Student: The target is a thioesterase superfamily protein from Alphaproteobacteria.

Target sequence: MTDDLLEETLLPVPDGYEQMNWSRGFGRQIGPLYERQGEGQAYSRAFRVEEHHTNGMGNCHGGMLMAFADTAFGHAVTVAHHRYWVTVRLLTDFVSAAHLGDWVEGSAEITGEEDGFITVSGKIWVGERTVMTGSGVFKALGERP

Starting binder: SREQYNAIIRLLEEAAEEAKRQGKTKAERTFRRIVLYAKSFRDRGQDELAKPLFARAIKVLRKRGFPDYADELAERTKAMGF

Modelled complex:
């Protein structure tokens, strides 16, 4: 690997979060990402806004937020069903900006399912400030090991 | 104060320039990342969020071989109550 995205952790990772081991593909490019398992099916995913996430003006790029929403909302399927999935639809509203240095969190809950199609309602936030709200439709595939 | 905060930013910018002059590319990039975070917090009126950032920066400066900068940063953060 000739490209180190981050060499030092400069701000603390909040309690309970562990870095996700995404070493290839798009997940590596948008990382590092973090995850925290809560009680039952509760969970959250997160990332620290770094320069490579920004639009060059210090705000997290909307495309990065969409990429994060895809994985953060789709993870509800993994948590609930332990299955692989693909995105069918992802609808979002950008409510406020995320800025360089922000700790951005996201989660979703399942709202319905039929024939392997699973709908979710999700939110992305920084502290008490909502950054994005949305909904998604995912198609569950084969069982995970 | 904001004046003390801006002096810290200037100190870290000088550390980045010194790292550049020494050819320490990884150190330079890390110091510039610290500056970017600090400016982001300042521009949003959230200077206090930099407290853990500057504490980490002191350790990073020492680790990367810039102990005089680390000592001065420690004095400046103490003086502003960080």
């Amino acid at each position: 690997m000739t490209d180190d995205l981050l060499e030092e952790t400069l701000l603390p990772v909040p309690d309970g979060y562990e870095q996700m081991n995404w070493s290839r593909g798009f997940g590596r490019q948008i990382g590092p990402l973090y995850e925290r398992q809560g009680e039952g099916q509760a969970y959250s995913r997160a990332f620290r806004v770094e320069e490579h996430h920004t639009n060059g003006m210090g705000n997290c790029h909307g495309g990065m937020l969409m990429a994060f929403a895809d994985t953060a909302f789709g993870h509800a399927v993994t948590v609930a069903h332990h299955r692989y999935w693909v995105t069918v639809r992802l609808l979002t509203d950008f409510v406020s900006a995320a800025h360089l240095g922000d700790w951005v969190e996201g989660s979703a809950e399942i709202t319905g399912e039929e024939d392997g199609f699973i709908t979710v309602s999700g939110k992305i936030w920084v502290g008490e400030r909502t950054v994005m709200t949305g909904s998604g439709v995912f198609k569950a595939l084969g069982e995970r090991p | 104060s904001r004046e003390q905060y801006n002096a810290i930013i200037r100190l870290l910018e000088e550390a980045a320039e010194e790292a550049k002059r020494q050819g320490k590319t990884k150190a330079e990039r890390t110091f510039r990342r610290i500056v970017l975070y600090a400016k982001s917090f300042r521009d949003r009126g959230q200077d206090e969020l930099a407290k853990p950032l500057f504490a980490r920066a002191i350790k990073v400066l020492r680790k990367r071989g810039f102990p005089d900068y680390a000592d001065e940063l420690a004095e400046r953060t103490k003086a502003m109550g960080f």

Tutor: All structures and binding effects here are computed predictions, presumably sensible guesses rather than measurements.

Student: Binder R64, in helix 3, forms salt bridges with target E7 and E8. What does R64->Y do?

Tutor: Predicted binding is improved, making this mutant the incumbent, our best so far. Tyrosine hydrogen-bonds to target E8 and rests against it, which may outweigh the lost charge pairs.

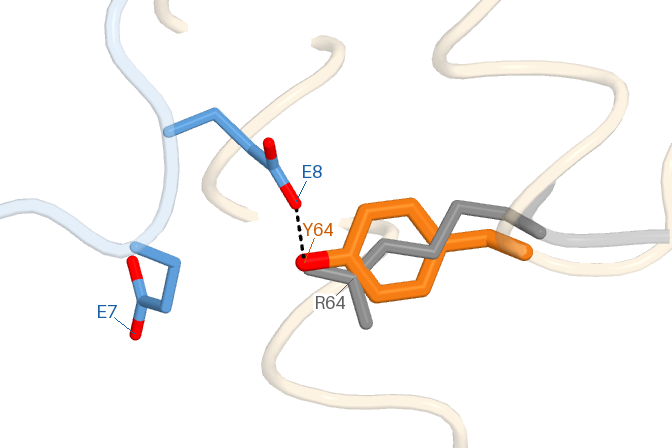
R64->Y beside target E7 and E8, with the old side chain gray, the new orange and target residues blue. In every panel, a dashed line is a polar contact in that particular model; only those that persist from model to model count as bonds in the text.

Student: What about T30->V, K39->E and P52->I? T30 touches target E8, K39 has no steady partner, and P52 grazes target L10, L11 and P12.

Tutor: This scores far below the incumbent. No reliable binding arrangement emerges, so contacts cannot identify the cause.

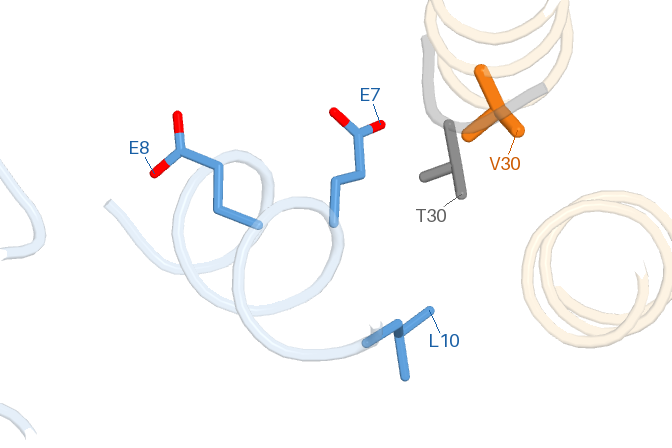
T30->V near target E7, E8 and L10.

Student: Suppose P52->I comes with K26->S and Q46->K instead? K26 lies against target E7, while loop residue Q46 lacks a steady contact.

Tutor: That is expected to help, and all three are kept. S26 hydrogen-bonds to target E7, and I52 meets target L11 and P12, although binder L53 loosens its contacts. Either new interaction could contribute.

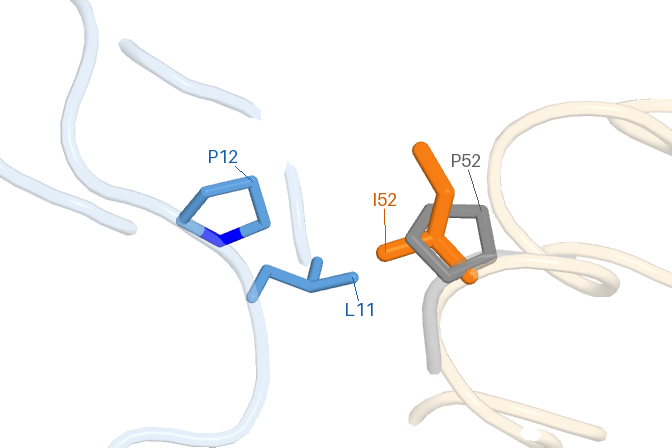
P52->I beside target L11 and P12.

Student: And E28->S, R44->N and L49->G? R44 touches target H99, hydrogen-bonds to the L100 backbone and pairs with D102. Binder L49 brushes target L11; E28 has no partner.

Tutor: Predicted binding is reduced. N44 hydrogen-bonds to target H99 but loses the other two links, a plausible cause, though not isolated here.

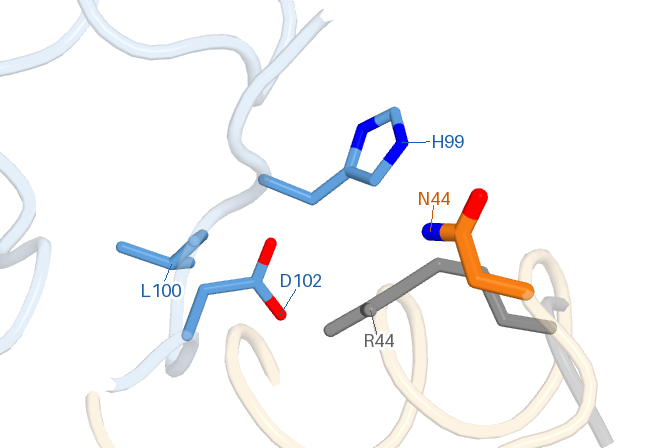
R44->N with target H99, L100 and D102.

Student: How about L36->G, L53->R and K63->R? L36 contacts target E51 and L100, L53 skims target L10 and L11, and K63 pairs with target E8.

Tutor: They are predicted to be very damaging, leaving no convincing complex. Glycine may destabilize helix 2, or R53 may sit poorly beside the target's leucines.

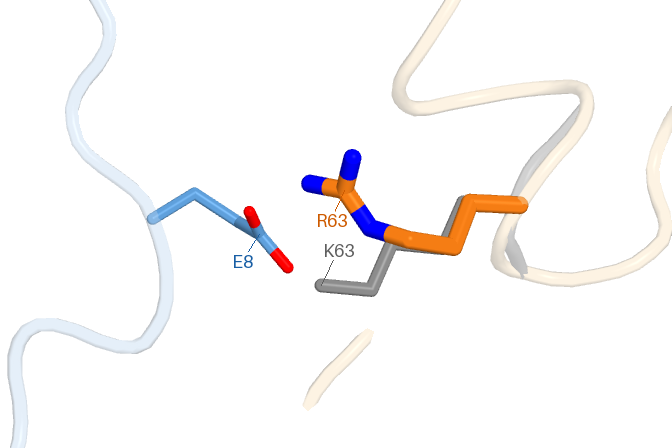
K63->R near target E8, overlaid on the incumbent's pose.

Student: Take S26->A, Y37->V and L49->K. S26 hydrogen-bonds to target E7, and L49 grazes target L11. Y37 lies among target L10, L11, L100 and G101, hydrogen-bonding to E50.

Tutor: Expected affinity falls sharply. V37 reaches only target L100, A26 loses its partner, and K49 stays marginal. Removing the broad aromatic contact is a likely contributor.

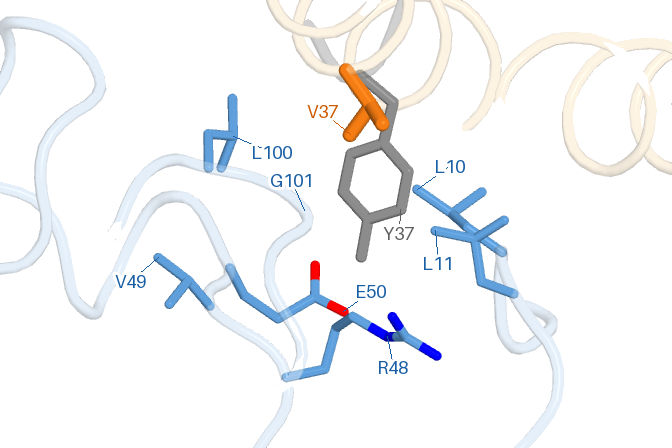
Y37->V amid target L10, L11, E50 and L100.

Student: What does L36->R do alone, where leucine meets target E51 and L100?

Tutor: It is expected to hurt badly, despite a new salt bridge to target E51. The contact with target L100 disappears, suggesting that nonpolar packing matters more here than charge pairing.

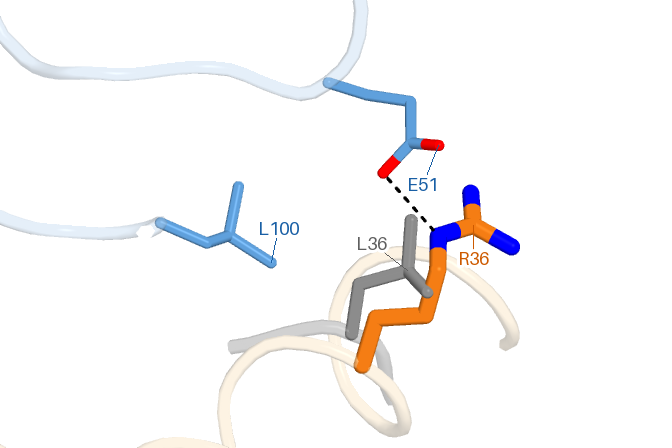
L36->R beside target E51 and L100.

Student: And R29->E, F41->L and L53->Y? R29 pairs with target E7, F41 covers target L11 and G101, and L53 brushes target L10 and L11.

Tutor: The mutant scores far lower, with no dependable placement. Repulsion between E29 and target E7 is one possibility, and poorer packing around the target's leucines another.

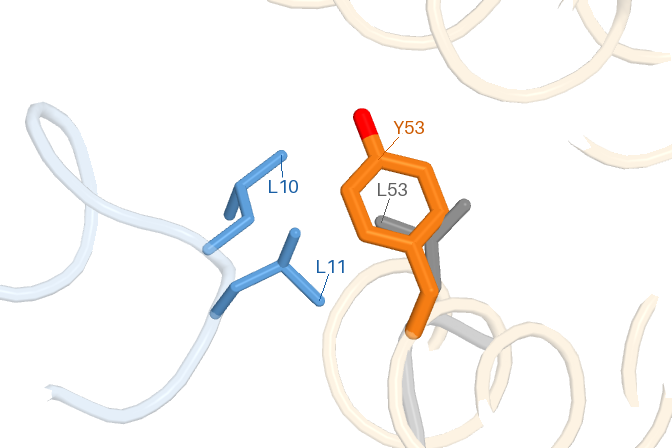
L53->Y near target L10 and L11.

Student: Binder R10, in helix 1, has no steady target contact. Does R10->E matter?

Tutor: Predicted binding is essentially unchanged, so the incumbent stays. Glutamate finds no partner either.

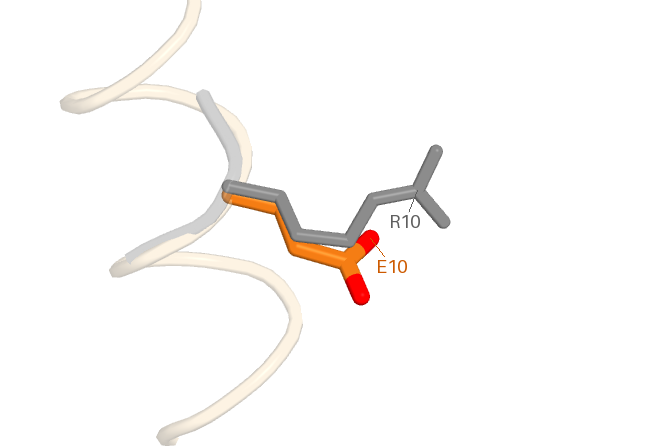
R10->E, with no target residue close enough to draw.

Student: And K20->E, at another unpartnered position in that helix?

Tutor: It is predicted to be tolerated, but is not adopted. This position also stays clear of the target, probably explaining its indifference to charge reversal.

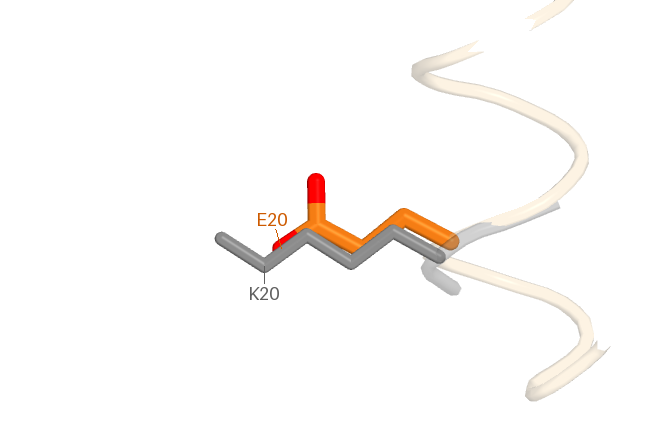
K20->E, with no target residue in range.

Student: What about R33->Y? This helix 2 arginine touches target L6 and L10, hydrogen-bonds to the E8 backbone and forms a salt bridge with E50.

Tutor: Predicted binding is greatly reduced. Tyrosine lies against target L10, E50 and E51, but the binder shifts and loses its links to target E7. Arginine's polar bonds probably help position it.

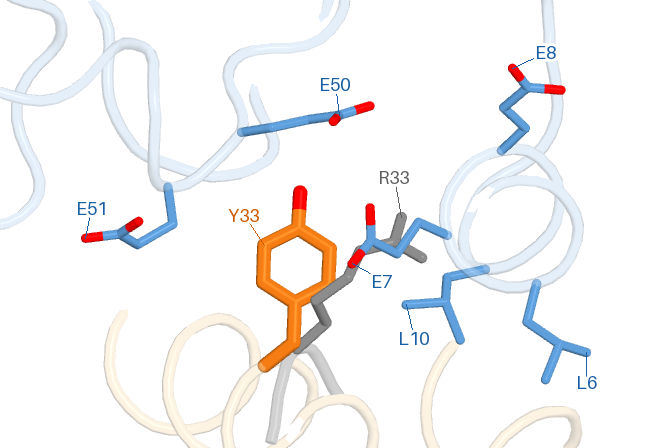
R33->Y among target L6, E8, L10 and E50.

Student: S40 sits against target L100 and hydrogen-bonds to its backbone. How does S40->I fare?

Tutor: It scores far below the incumbent, and no credible pose remains. Isoleucine lacks the hydroxyl and may be too bulky for such a close approach.

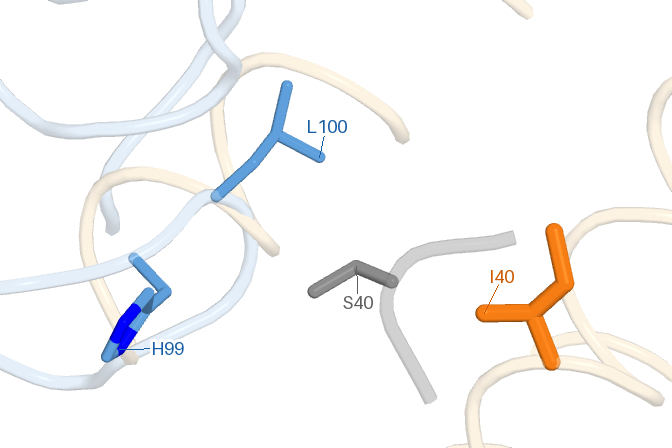
S40->I near target H99 and L100, overlaid on the incumbent's pose.

Student: Consider R33->M, L36->K and Y37->W. R33 and Y37 both bond to target E50 and touch L10; binder L36 meets target E51 and L100.

Tutor: They are expected to reduce affinity severely. The binder shifts, and although K36 pairs with target E51, neither M33 nor W37 bonds to target E50. Losing that shared anchor may be responsible.

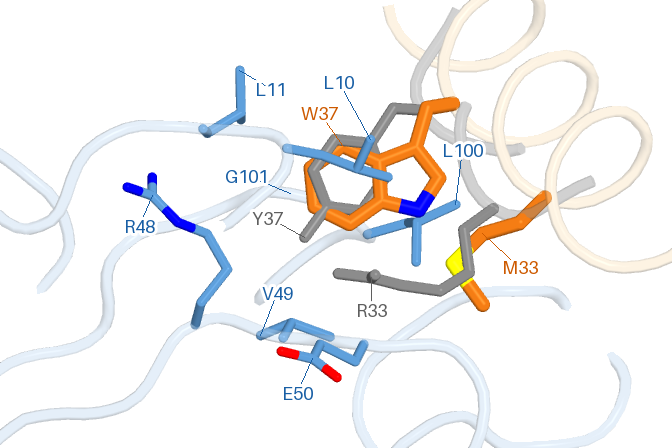
Y37->W and R33->M with target L10, L11, R48, E50 and L100.

Student: V60, in helix 3, rests against target E8. What about V60->L?

Tutor: It is expected to enhance affinity and joins the incumbent. Leucine touches the same glutamate, while binder K63 stops packing there but keeps its salt bridge. A longer side chain may fit better, though the contacts alone don't explain the gain.

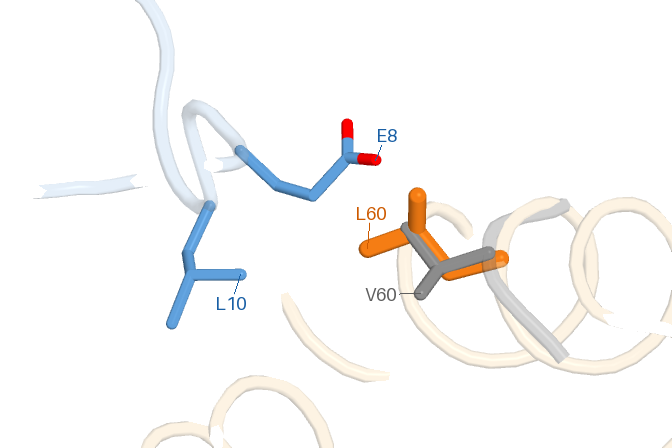
V60->L beside target E8 and L10.

Student: And R44->T alone, replacing the arginine that engages target H99, L100 and D102?

Tutor: That is expected to hurt. Threonine keeps only target H99, presumably lacking the reach and charge for the rest. Binder K46 picks up target D102 but approaches the target's positive R129, apparently an inadequate exchange.

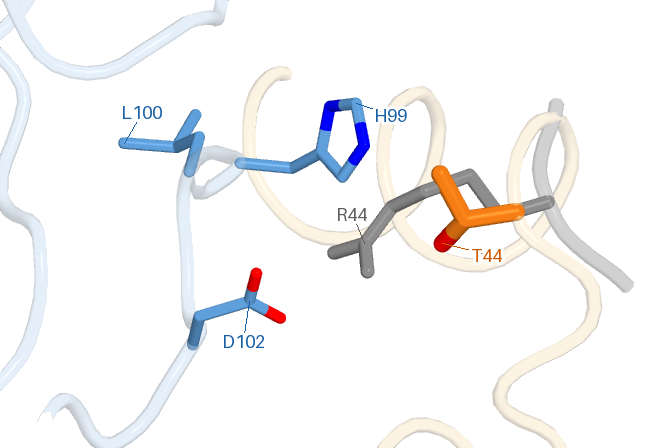
R44->T with target H99, L100 and D102.

Student: What of Y37->R, R44->V and Y64->L? The old residues bond to target E50, D102 and E8, respectively.

Tutor: Predicted binding drops steeply, and the binder's placement becomes uncertain. Changing several polar anchors together probably costs too much, but their shares cannot be separated.

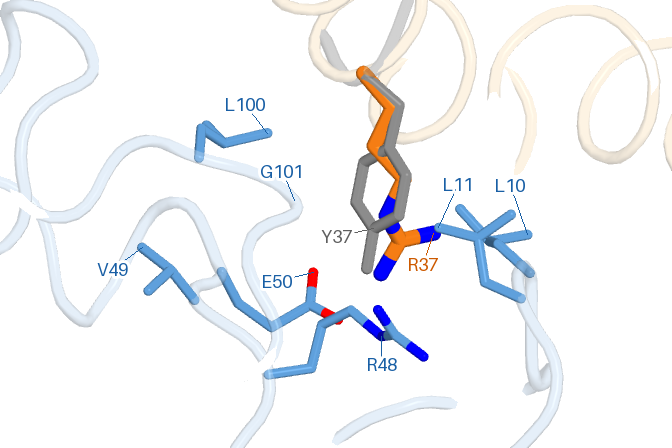
Y37->R near target L10, L11, E50 and L100, overlaid on the incumbent's pose.

Student: How about T30->E, R33->K and R44->N? T30 touches target E8, while the arginines pair with target E50 and D102.

Tutor: The combination is predicted to be highly damaging. E30 only grazes target L10, K33 retains just target L10, and N44 just target H99. Lysine's charge apparently cannot reproduce arginine's bonds here, and E30 may be unwelcome near an acidic loop.

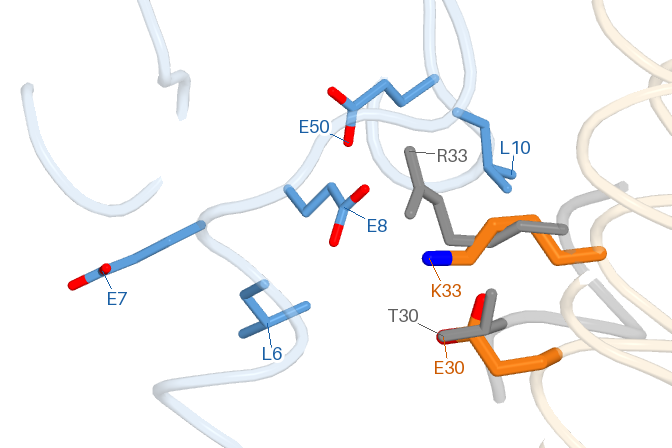
R33->K and T30->E near target E7, E8, L10 and E50.

Student: And S26->K, I34->A and Y64->R? S26 hydrogen-bonds to target E7, I34 touches target L10, and Y64 bonds to target E8.

Tutor: This scores far below the incumbent. K26 gains salt bridges to target D4 and E7, and R64 to target E7, while binder R29 loses its own. A34 still touches target L10, but its smaller surface and the missing tyrosine may outweigh the added charges.

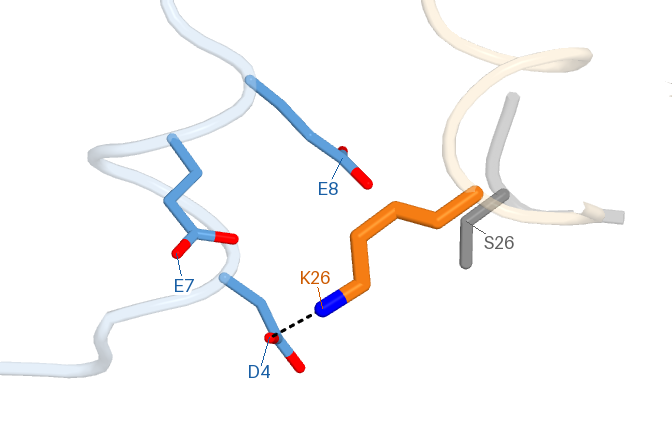
S26->K beside target D4, E7 and E8.

Student: What about L36->V, Y37->Q and Y64->Q? L36 and Y37 both contact target L100, Y37 also reaches target L10, L11 and E50, and Y64 lies on target E8.

Tutor: Expected affinity is much lower, with no trustworthy arrangement to inspect. Glutamine can hydrogen-bond, but probably cannot replace a ring's packing surface.

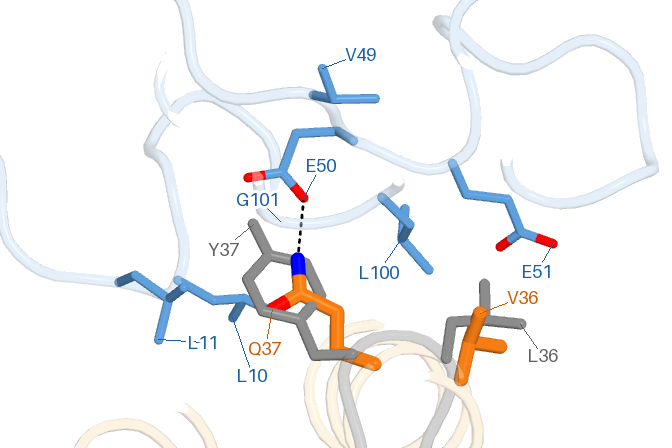
Y37->Q and L36->V amid target L10, L11, E50, E51 and L100.

Student: Which design comes out best?

Tutor: The one carrying K26->S, Q46->K, P52->I, V60->L and R64->Y. Its predicted binding is far better than the starting binder's, and its interface is modelled with confidence.

Final sequence: SREQYNAIIRLLEEAAEEAKRQGKTSAERTFRRIVLYAKSFRDRGKDELAKILFARAIKLLRKYGFPDYADELAERTKAMGF

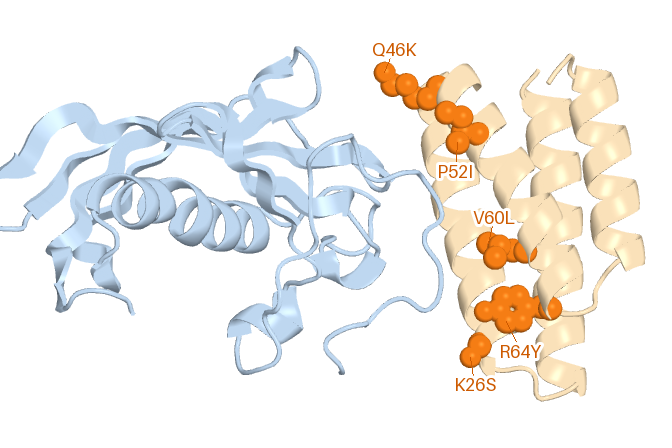
The final complex, with the target pale blue, the binder pale orange and mutated side chains as orange spheres.

Student: So what does this target want from a binder?

Tutor: The predictions favor nonpolar packing on target L10, L11 and L100, supplied by binder I34, L36, Y37, F41 and I52, together with precisely placed polar groups on helix 2. Tyrosine at 37 and arginine at 33 hold target E50, a small serine at 40 meets the target L100 backbone, and arginine at 44 reaches target D102.

Along the acidic loop, they favor binder leucine at 60 and tyrosine at 64 against target E8. Binder R56 and K63 supply its salt bridges, while S26 and R29 engage target E7.

They argue against bulk at binder position 40, shorter side chains at 44, replacing R33 or Y37, and trading packing for a salt bridge, as at 36. Charge reversals at binder positions 10 and 20 are expected to make little difference.